Single substitutions in a minibinder against vanillate decarboxylase VdcD

Target, the VdcD protein (possibly a single domain of it): MTESHRHALEQWTFDAWPPAVVSLFDGTALERHADFAASLLVATDDGQLRTTLLSVGEIYARDPRTLLLALWPQSRAARALAQRRAAALTLVADGAFYQAQLDVTPLEGTFGGLAGFAATIAHGDAQRVGYARLATGVTFALEGERTAVLARWQRQVEHLRRAAARLQ

Starting binder, 72 residues: SLVLYDEDGNELFRFDVDTDGDTLIADITVKAKKLSKKAIAAIVESLVELAEDYAEEDGYEDLEINIDIDYN

Predicted structure:
């Protein structure tokens, strides 16, 4: 690697989420990651590309290749996933920007009133620049009753965890 | 056990399940010192619903829920 590469864009592909990403979604530290967001990108039936933010309360990693997602069933994102069976997910972790093209399958059953989806990596691209570290992606701060939101998230993630166990 | 901790390692709530024959026993603890009544009610509702989800999914005949709101 030359000196110029230490300042250049680093790019690689992936077919499995790295451990740093899997640990965001292992269900064990919702409070610690409460301000994290990933962006889910979907194509809706009106031909628009739309984004939706997912918190750690809506994502559970079944394994390094497959995330389970919980969405409000009446949302445009849930309808788009059920119809198109595809999405993209972007996030920042460990100083890198991750983009994954996902194959999406609706999950059977109820998830405490939410719609569940399995999202498996079809193709991943990641990048990092040597002269500028990505500090964070989209983040938010929970307003009002933080612990009440976290209790609801714990219930949601437990539904996803149990669904993951049934798929194995 | 499901335990939520704050950033300093203090427990915020705890949810434990156990079984006694055909009865699911859920023990819920909420550390309420800095919580509003509205927040406490919402936390309890979410955890009671979780206990009900477990009992329904696992086919238990009876559900016992014990709730401890700790204001200390």
């Amino acid at each position: 690697m030359t000196e110029s590469h230490r300042h250049a864009l680093e790019q690689w592909t992936f077919d499995a989420w790295p451990p740093a990403v899997v640990s965001l979604f292992d269900g064990t530290a919702l409070e610690r990651h409460a301000d994290f967001a990933a962006s889910l990108l979907v194509a809706t039936d009106d031909g628009q590309l739309r984004t939706t933010l997912l918190s750690v309360g809506e994502i559970y990693a079944r394994d390094p290749r497959t995330l389970l997602l919980a969405l409000w069933p009446q949302s445009r994102a849930a309808r788009a996933l059920a119809q198109r069976r595809a999405a993209a997910l972007t996030l920042v972790a460990d100083g890198a920007f991750y983009q994954a093209q996902l194959d999406v399958t609706p999950l059977e059953g109820t998830f405490g009133g939410l719609a569940g989806f399995a999202a498996t990596i079809a193709h991943g691209d990641a990048q990092r620049v040597g002269y500028a570290r990505l500090a964070t992606g989209v983040t938010f701060a929970l307003e009002g009753e933080r612990t009440a939101v976290l209790a609801r998230w714990q219930r949601q993630v437990e539904h996803l965890r149990r669904a993951a166990a049934r798929l194995q | 056990s499901l335990v939520l901790y704050d950033e300093d390692g203090n427990e915020l709530f705890r949810f434990d399940v156990d079984t006694d024959g055909d009865t699911l026993i859920a023990d819920i603890t909420v550390k309420a010192k800095k919580l509003s009544k509205k927040a406490i009610a919402a936390i309890v509702e979410s955890l009671v619903e979780l206990a009900e989800d477990y009992a329904e999914e696992d086919g238990y005949e009876d559900l016992e829920i014990n709730i401890d709101i700790d204001y200390n």

The site is mainly a helical stretch of the target running from T147 to R162, together with E145 in the preceding loop and E31 nearby. At one end, binder strand residues L4, L12 and F13 and helix residue I43 cover a patch formed by target T147, A148, L150 and A151. At the other, the binder's first helix presents E49, L50, D53, Y54, E57 and D58 to the polar target residues R155, E158, H159 and R162.

All structures and binding effects here come from computation, not from measurement. Each step makes one substitution in the parent sequence, meaning the best design up to that point, and is compared with it.

Step 1. When D53E is modeled, the complex with the target is destabilized. In the parent, binder D53 forms a salt bridge with target R155 and both hydrogen-bonds to and rests against H159. Glutamate keeps the charge but adds a methylene, and the variant cannot be placed reliably on the target. The shorter reach of aspartate probably suits both partners at once, so D53 stays.

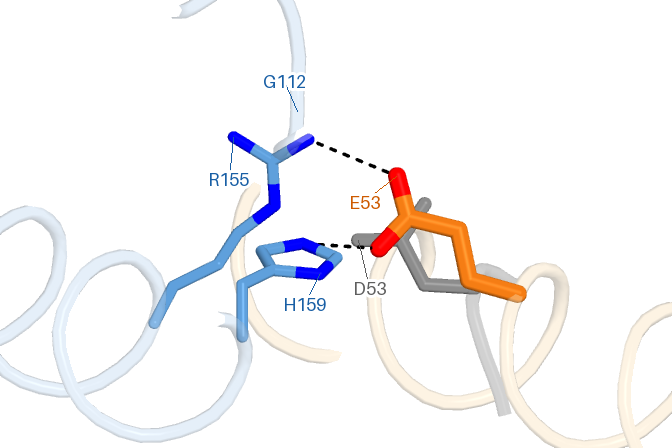
D53E near target R155 and H159, with the old side chain in gray, the new one in orange and target residues in blue. Dashes in these pictures mark polar contacts in a single prediction; the description keeps to bonds found in a majority of the models.

Step 2. With S46N on the binder, predicted affinity roughly matches that of the parent sequence. Binder S46 lies against target A151, and asparagine keeps this contact while also reaching R152. Elsewhere, binder L35 gains contact with target T147 and binder F13 loses contact with L150. These shifts may offset one another, and the substitution is not kept.

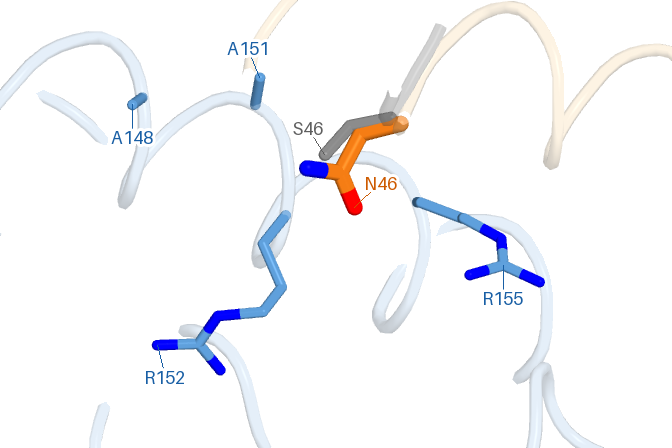
S46N with target A148, A151, R152 and R155.

Step 3. L4G is predicted to be affinity-lowering. Binder L4, on the first strand, touches target E31 and L150, whereas the glycine variant has no dependable bound model. Removing the side chain likely uncovers L150, and glycine may also loosen the strand. The parent keeps L4.

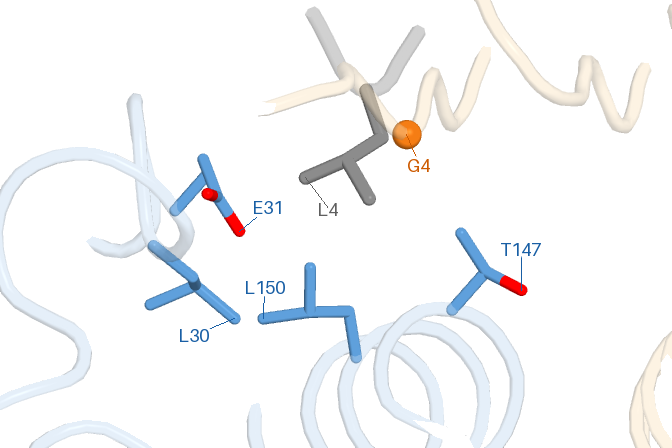
L4G with target L30, E31, T147 and L150.

Step 4. Modeling F13I gives a less stable complex. The ring of binder F13, on the second strand, spreads over target T147, L150 and A151. With isoleucine, the binding arrangement becomes uncertain. Although still hydrophobic, this shorter, branched side chain probably cannot cover the same surface, and F13 remains.

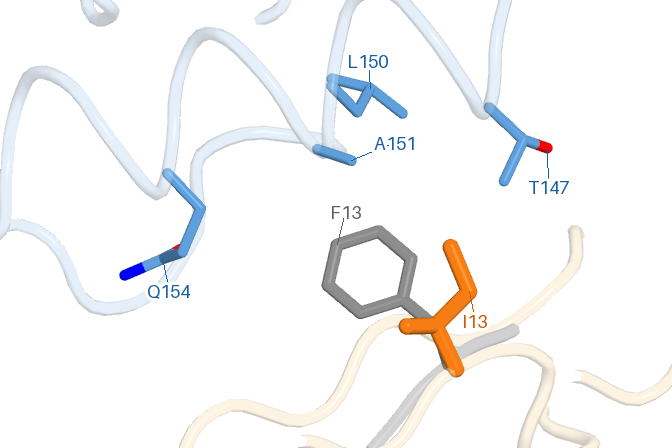
F13I with target T147, L150, A151 and Q154.

Step 5. Variant L50I has lower predicted affinity than the parent sequence. Binder L50 sits in the helix against target R155 and E158, charged residues whose carbon stems offer nonpolar surface. No trustworthy placement emerges for the variant. Isoleucine has the volume of leucine but branches next to the backbone, which suggests that shape matters here. It is discarded.

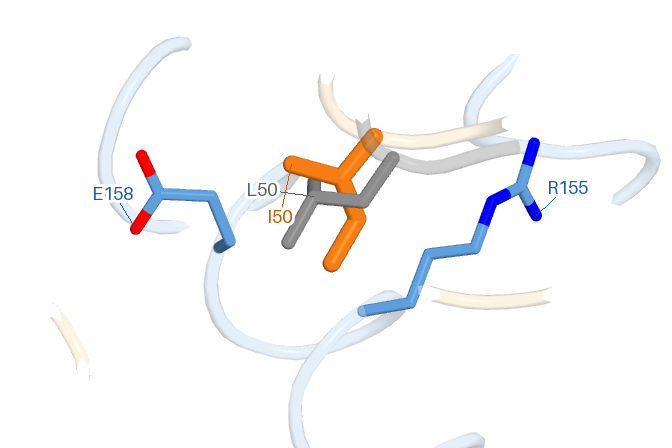
L50I with target R155 and E158.

Step 6. L50V is also computed to be affinity-lowering. Valine shares the early branch of isoleucine, is shorter, and is less favorable in a helix. It plausibly falls short of target R155 and E158, though the modeled complex is too uncertain to show this. L50 stays.

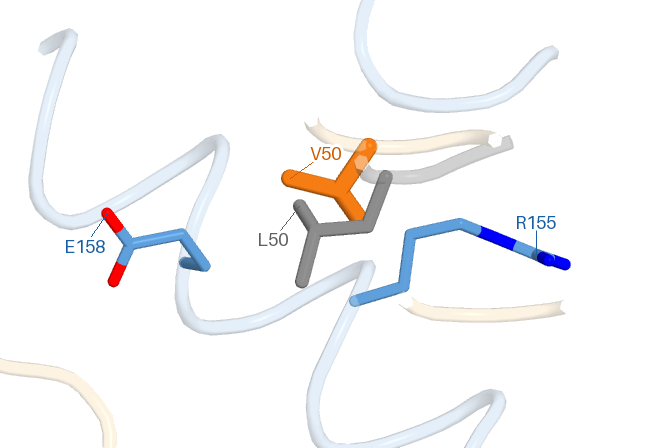
L50V with target R155 and E158.

Step 7. When F13Y is modeled, the stability of the complex is about unchanged. Tyrosine retains the ring that lies over target T147, L150 and A151, which may explain why it fares better than isoleucine. However, the variant's position on the target is unreliable, so the tie is weak evidence that the hydroxyl is tolerated. The parent keeps F13.

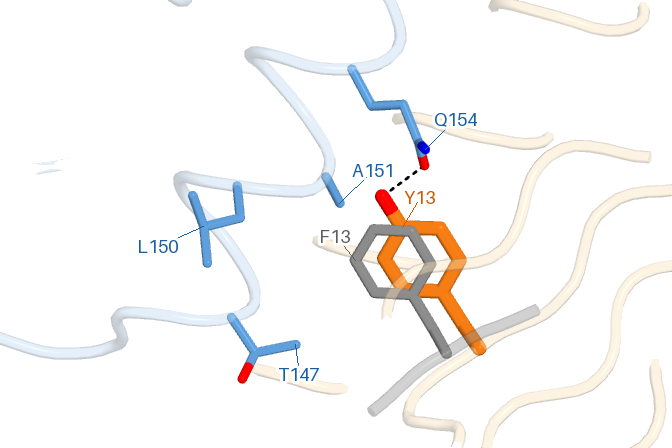
F13Y with target T147, L150, A151 and Q154.

Step 8. With D6R on the binder, predicted affinity falls below that of the parent sequence. Binder D6 is in a loop and only grazes target E31. Arginine might be expected to pair with that glutamate, but no credible bound structure results. The contacts do not explain the loss, and D6 is retained.

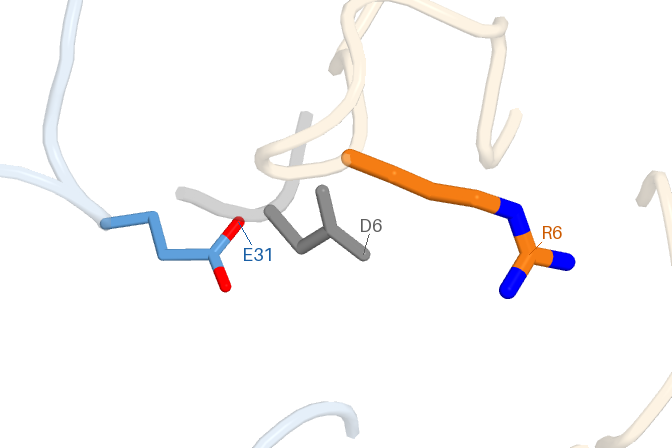
D6R with target E31.

Step 9. E57D is predicted to be affinity-preserving. Binder E57, late in the helix, forms a salt bridge with target R162, and the shorter aspartate forms it too. Arginine is long and flexible and can presumably meet either acid, in contrast to the sensitivity to length at binder position 53. With no clear gain, the parent is unchanged.

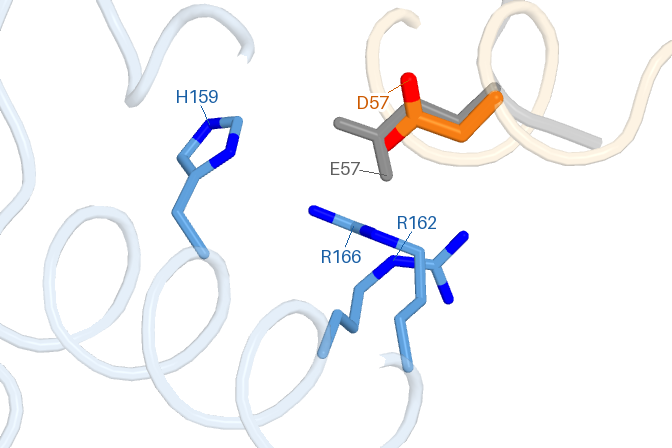
E57D with target H159, R162 and R166.

Step 10. When L4M is modeled, the complex is stabilized. Where binder L4 touches target E31 and L150, methionine touches L30 and L150, exchanging a charged neighbor for a hydrophobic one. Its slender, flexible side chain appears to reach a leucine that the branched original misses. L4M is carried forward into the parent sequence.

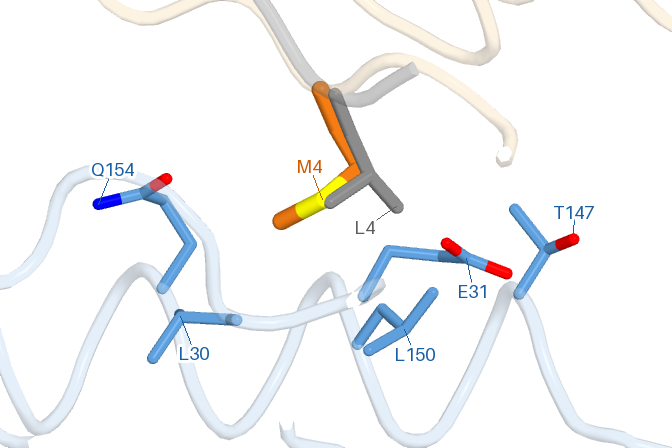
L4M with target L30, E31, T147, L150 and Q154.

Step 11. Variant L50F shows a large drop in predicted affinity relative to the new parent. The fit of leucine against target R155 and E158 gives way to an unresolved binding arrangement. A rigid ring may be too bulky to sit between the two helices, so extra hydrophobic surface is of no evident use here. L50 stays.

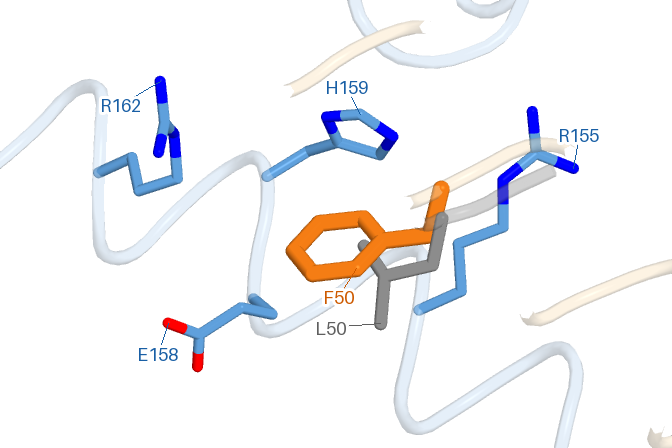
L50F with target R155, E158, H159 and R162.

Step 12. A39S is computed to be affinity-preserving. Binder A39, early in the helix, rests against E145 in the target loop, and serine replaces that contact with a hydrogen bond to the same residue. The bond probably gains little because both groups could otherwise bond to water. The substitution is not adopted.

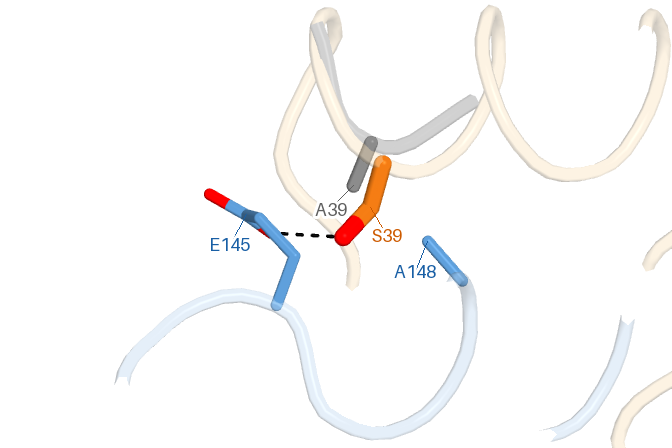
A39S with target E145 and A148.

Step 13. Modeling M4Y strongly destabilizes the complex. Binder M4 fits against target L30 and L150, but the tyrosine variant cannot be positioned with any certainty. The stiff ring may not follow the path that methionine takes, and its hydroxyl brings a polar group toward two leucines. M4 is retained.

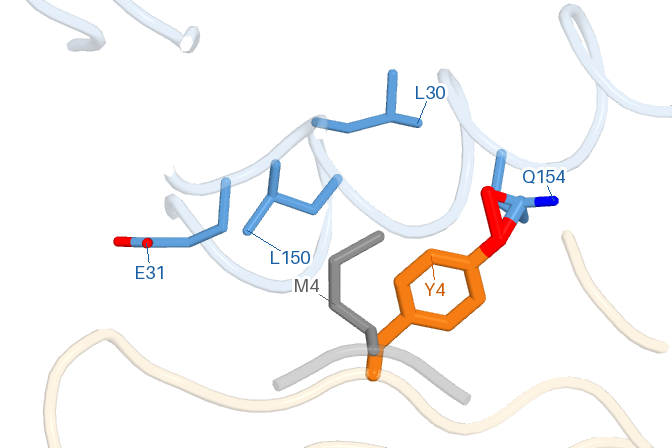
M4Y with target L30, E31, L150 and Q154.

Step 14. With L50D on the binder, predicted affinity is far below that of the parent sequence. Aspartate could in principle pair with target R155, but it removes the nonpolar surface of leucine and brings negative charge close to E158. These costs are inferred, since there is no reliable model of the bound variant. L50 again stays.

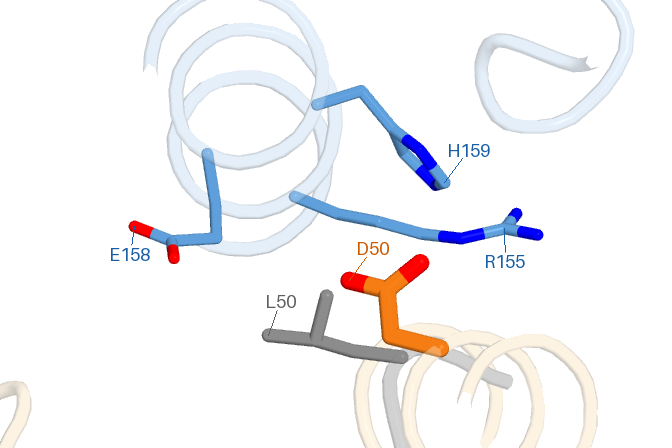
L50D, laid onto the pose of the earlier design, with target R155, E158 and H159.

Step 15. E49D is predicted to be affinity-preserving. Binder E49 lies along target R155 and forms a salt bridge with it, and aspartate maintains both interactions. Acid length seems to matter little at this helix position, which has only a flexible arginine to satisfy. The parent keeps E49.

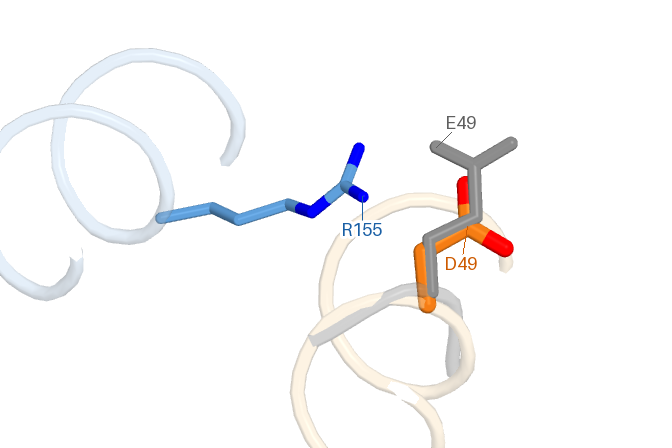
E49D with target R155.

Step 16. When Y54D is modeled, the complex is greatly destabilized. In the current parent, binder Y54 hydrogen-bonds to target E158 and leans on E158 and R162. The variant yields no convincing bound arrangement. Aspartate removes the ring and replaces a hydrogen-bond donor with a charge that likely repels E158, though the two effects cannot be separated. Y54 remains.

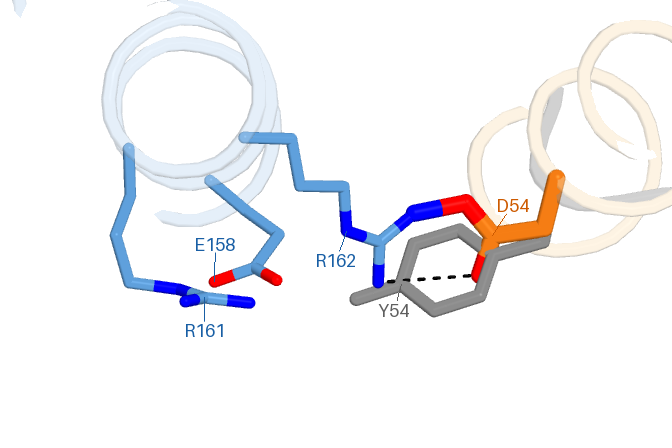
Y54D with target E158, R161 and R162.

Step 17. Variant A39I has lower predicted affinity than the parent sequence. Isoleucine touches target E145 just as alanine does, so the contacts alone do not account for the decline. Given that serine is tolerated, a bulky hydrophobic group may simply be a poor neighbor for this charged loop residue. A39 stays.

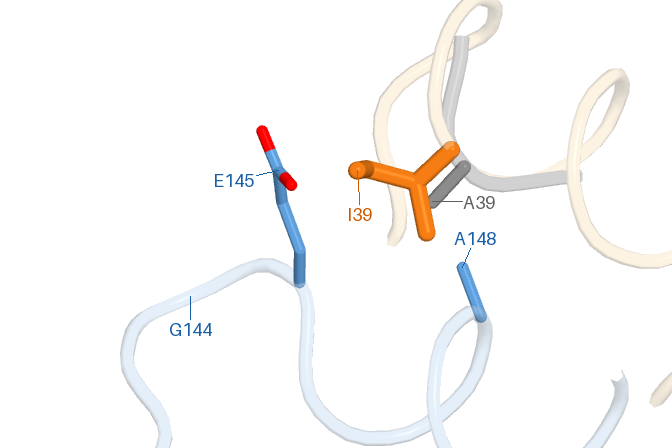
A39I with target G144, E145 and A148.

Step 18. M4F is computed to be strongly affinity-lowering. The contacts of methionine with target L30 and L150 give way to an uncertain complex, as with tyrosine. Because phenylalanine has no hydroxyl, the ring itself is the likelier problem in both variants. The parent keeps M4.

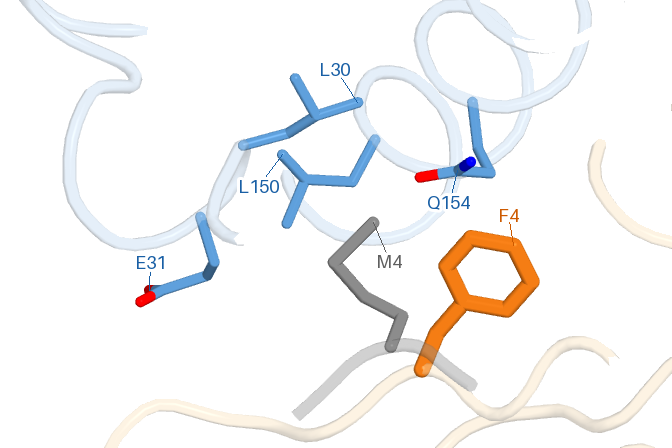
M4F with target L30, E31, L150 and Q154.

Step 19. When E57W is modeled, the complex is greatly stabilized. Binder position 57 gives up its salt bridge with target R162, and the tryptophan instead lies across E158, H159 and R162. Binder Y54 no longer leans on E158 and R162, although it keeps its hydrogen bond to E158. The broad indole ring suits histidine, arginine and the carbon stem of glutamate, and this coverage probably outweighs the lost interactions. Binder D58 still supplies a salt bridge to R162. E57W is carried forward.

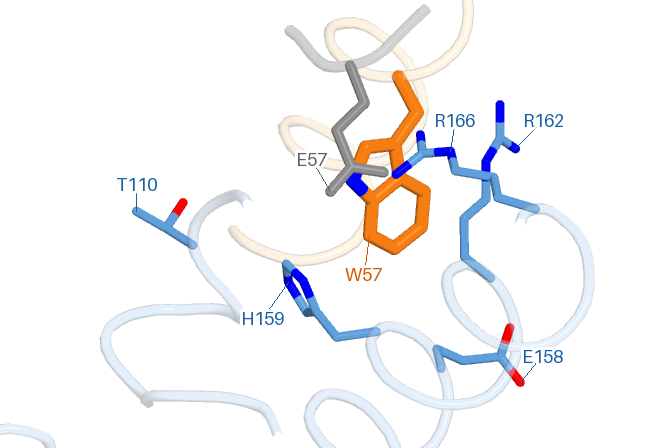
E57W with target T110, E158, H159, R162 and R166.

The best design overall combines L4M and E57W: SLVMYDEDGNELFRFDVDTDGDTLIADITVKAKKLSKKAIAAIVESLVELAEDYAEWDGYEDLEINIDIDYN

Its predicted binding is far better than that of the starting binder, and its interface is modeled with confidence. In this model, binder L2 also lies against target Q154 and E158.

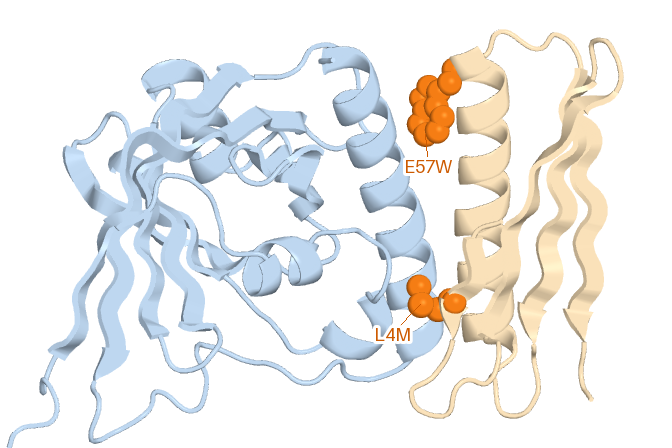
The whole final complex, with the target in pale blue, the binder in pale orange and the side chains that differ from the start as orange spheres.

For this target, the predictions favor closely fitted nonpolar side chains over the patch around L30, T147, L150 and A151. Binder position 4 does best with flexible methionine, ahead of leucine, and poorly with glycine or aromatic rings. Position 13 favors phenylalanine over isoleucine, with tyrosine a doubtful equal. Binder L12 and I43 also cover this patch but are untested. Near target E145, position 39 favors a small residue such as alanine or serine over isoleucine, while position 46 accepts serine or asparagine.

Along target R155, E158, H159 and R162, the predictions favor a mixture of packing and charge pairing. Binder position 50 needs leucine among the residues tried, with isoleucine, valine and especially phenylalanine and aspartate to be avoided. Position 53 favors aspartate over glutamate, whereas position 49 takes either acid. Position 54 favors tyrosine, and aspartate fares badly at both positions tried that face E158. The largest predicted gain comes from tryptophan at position 57, spread over the target's polar side chains, with binder D58 beside it to pair with R162.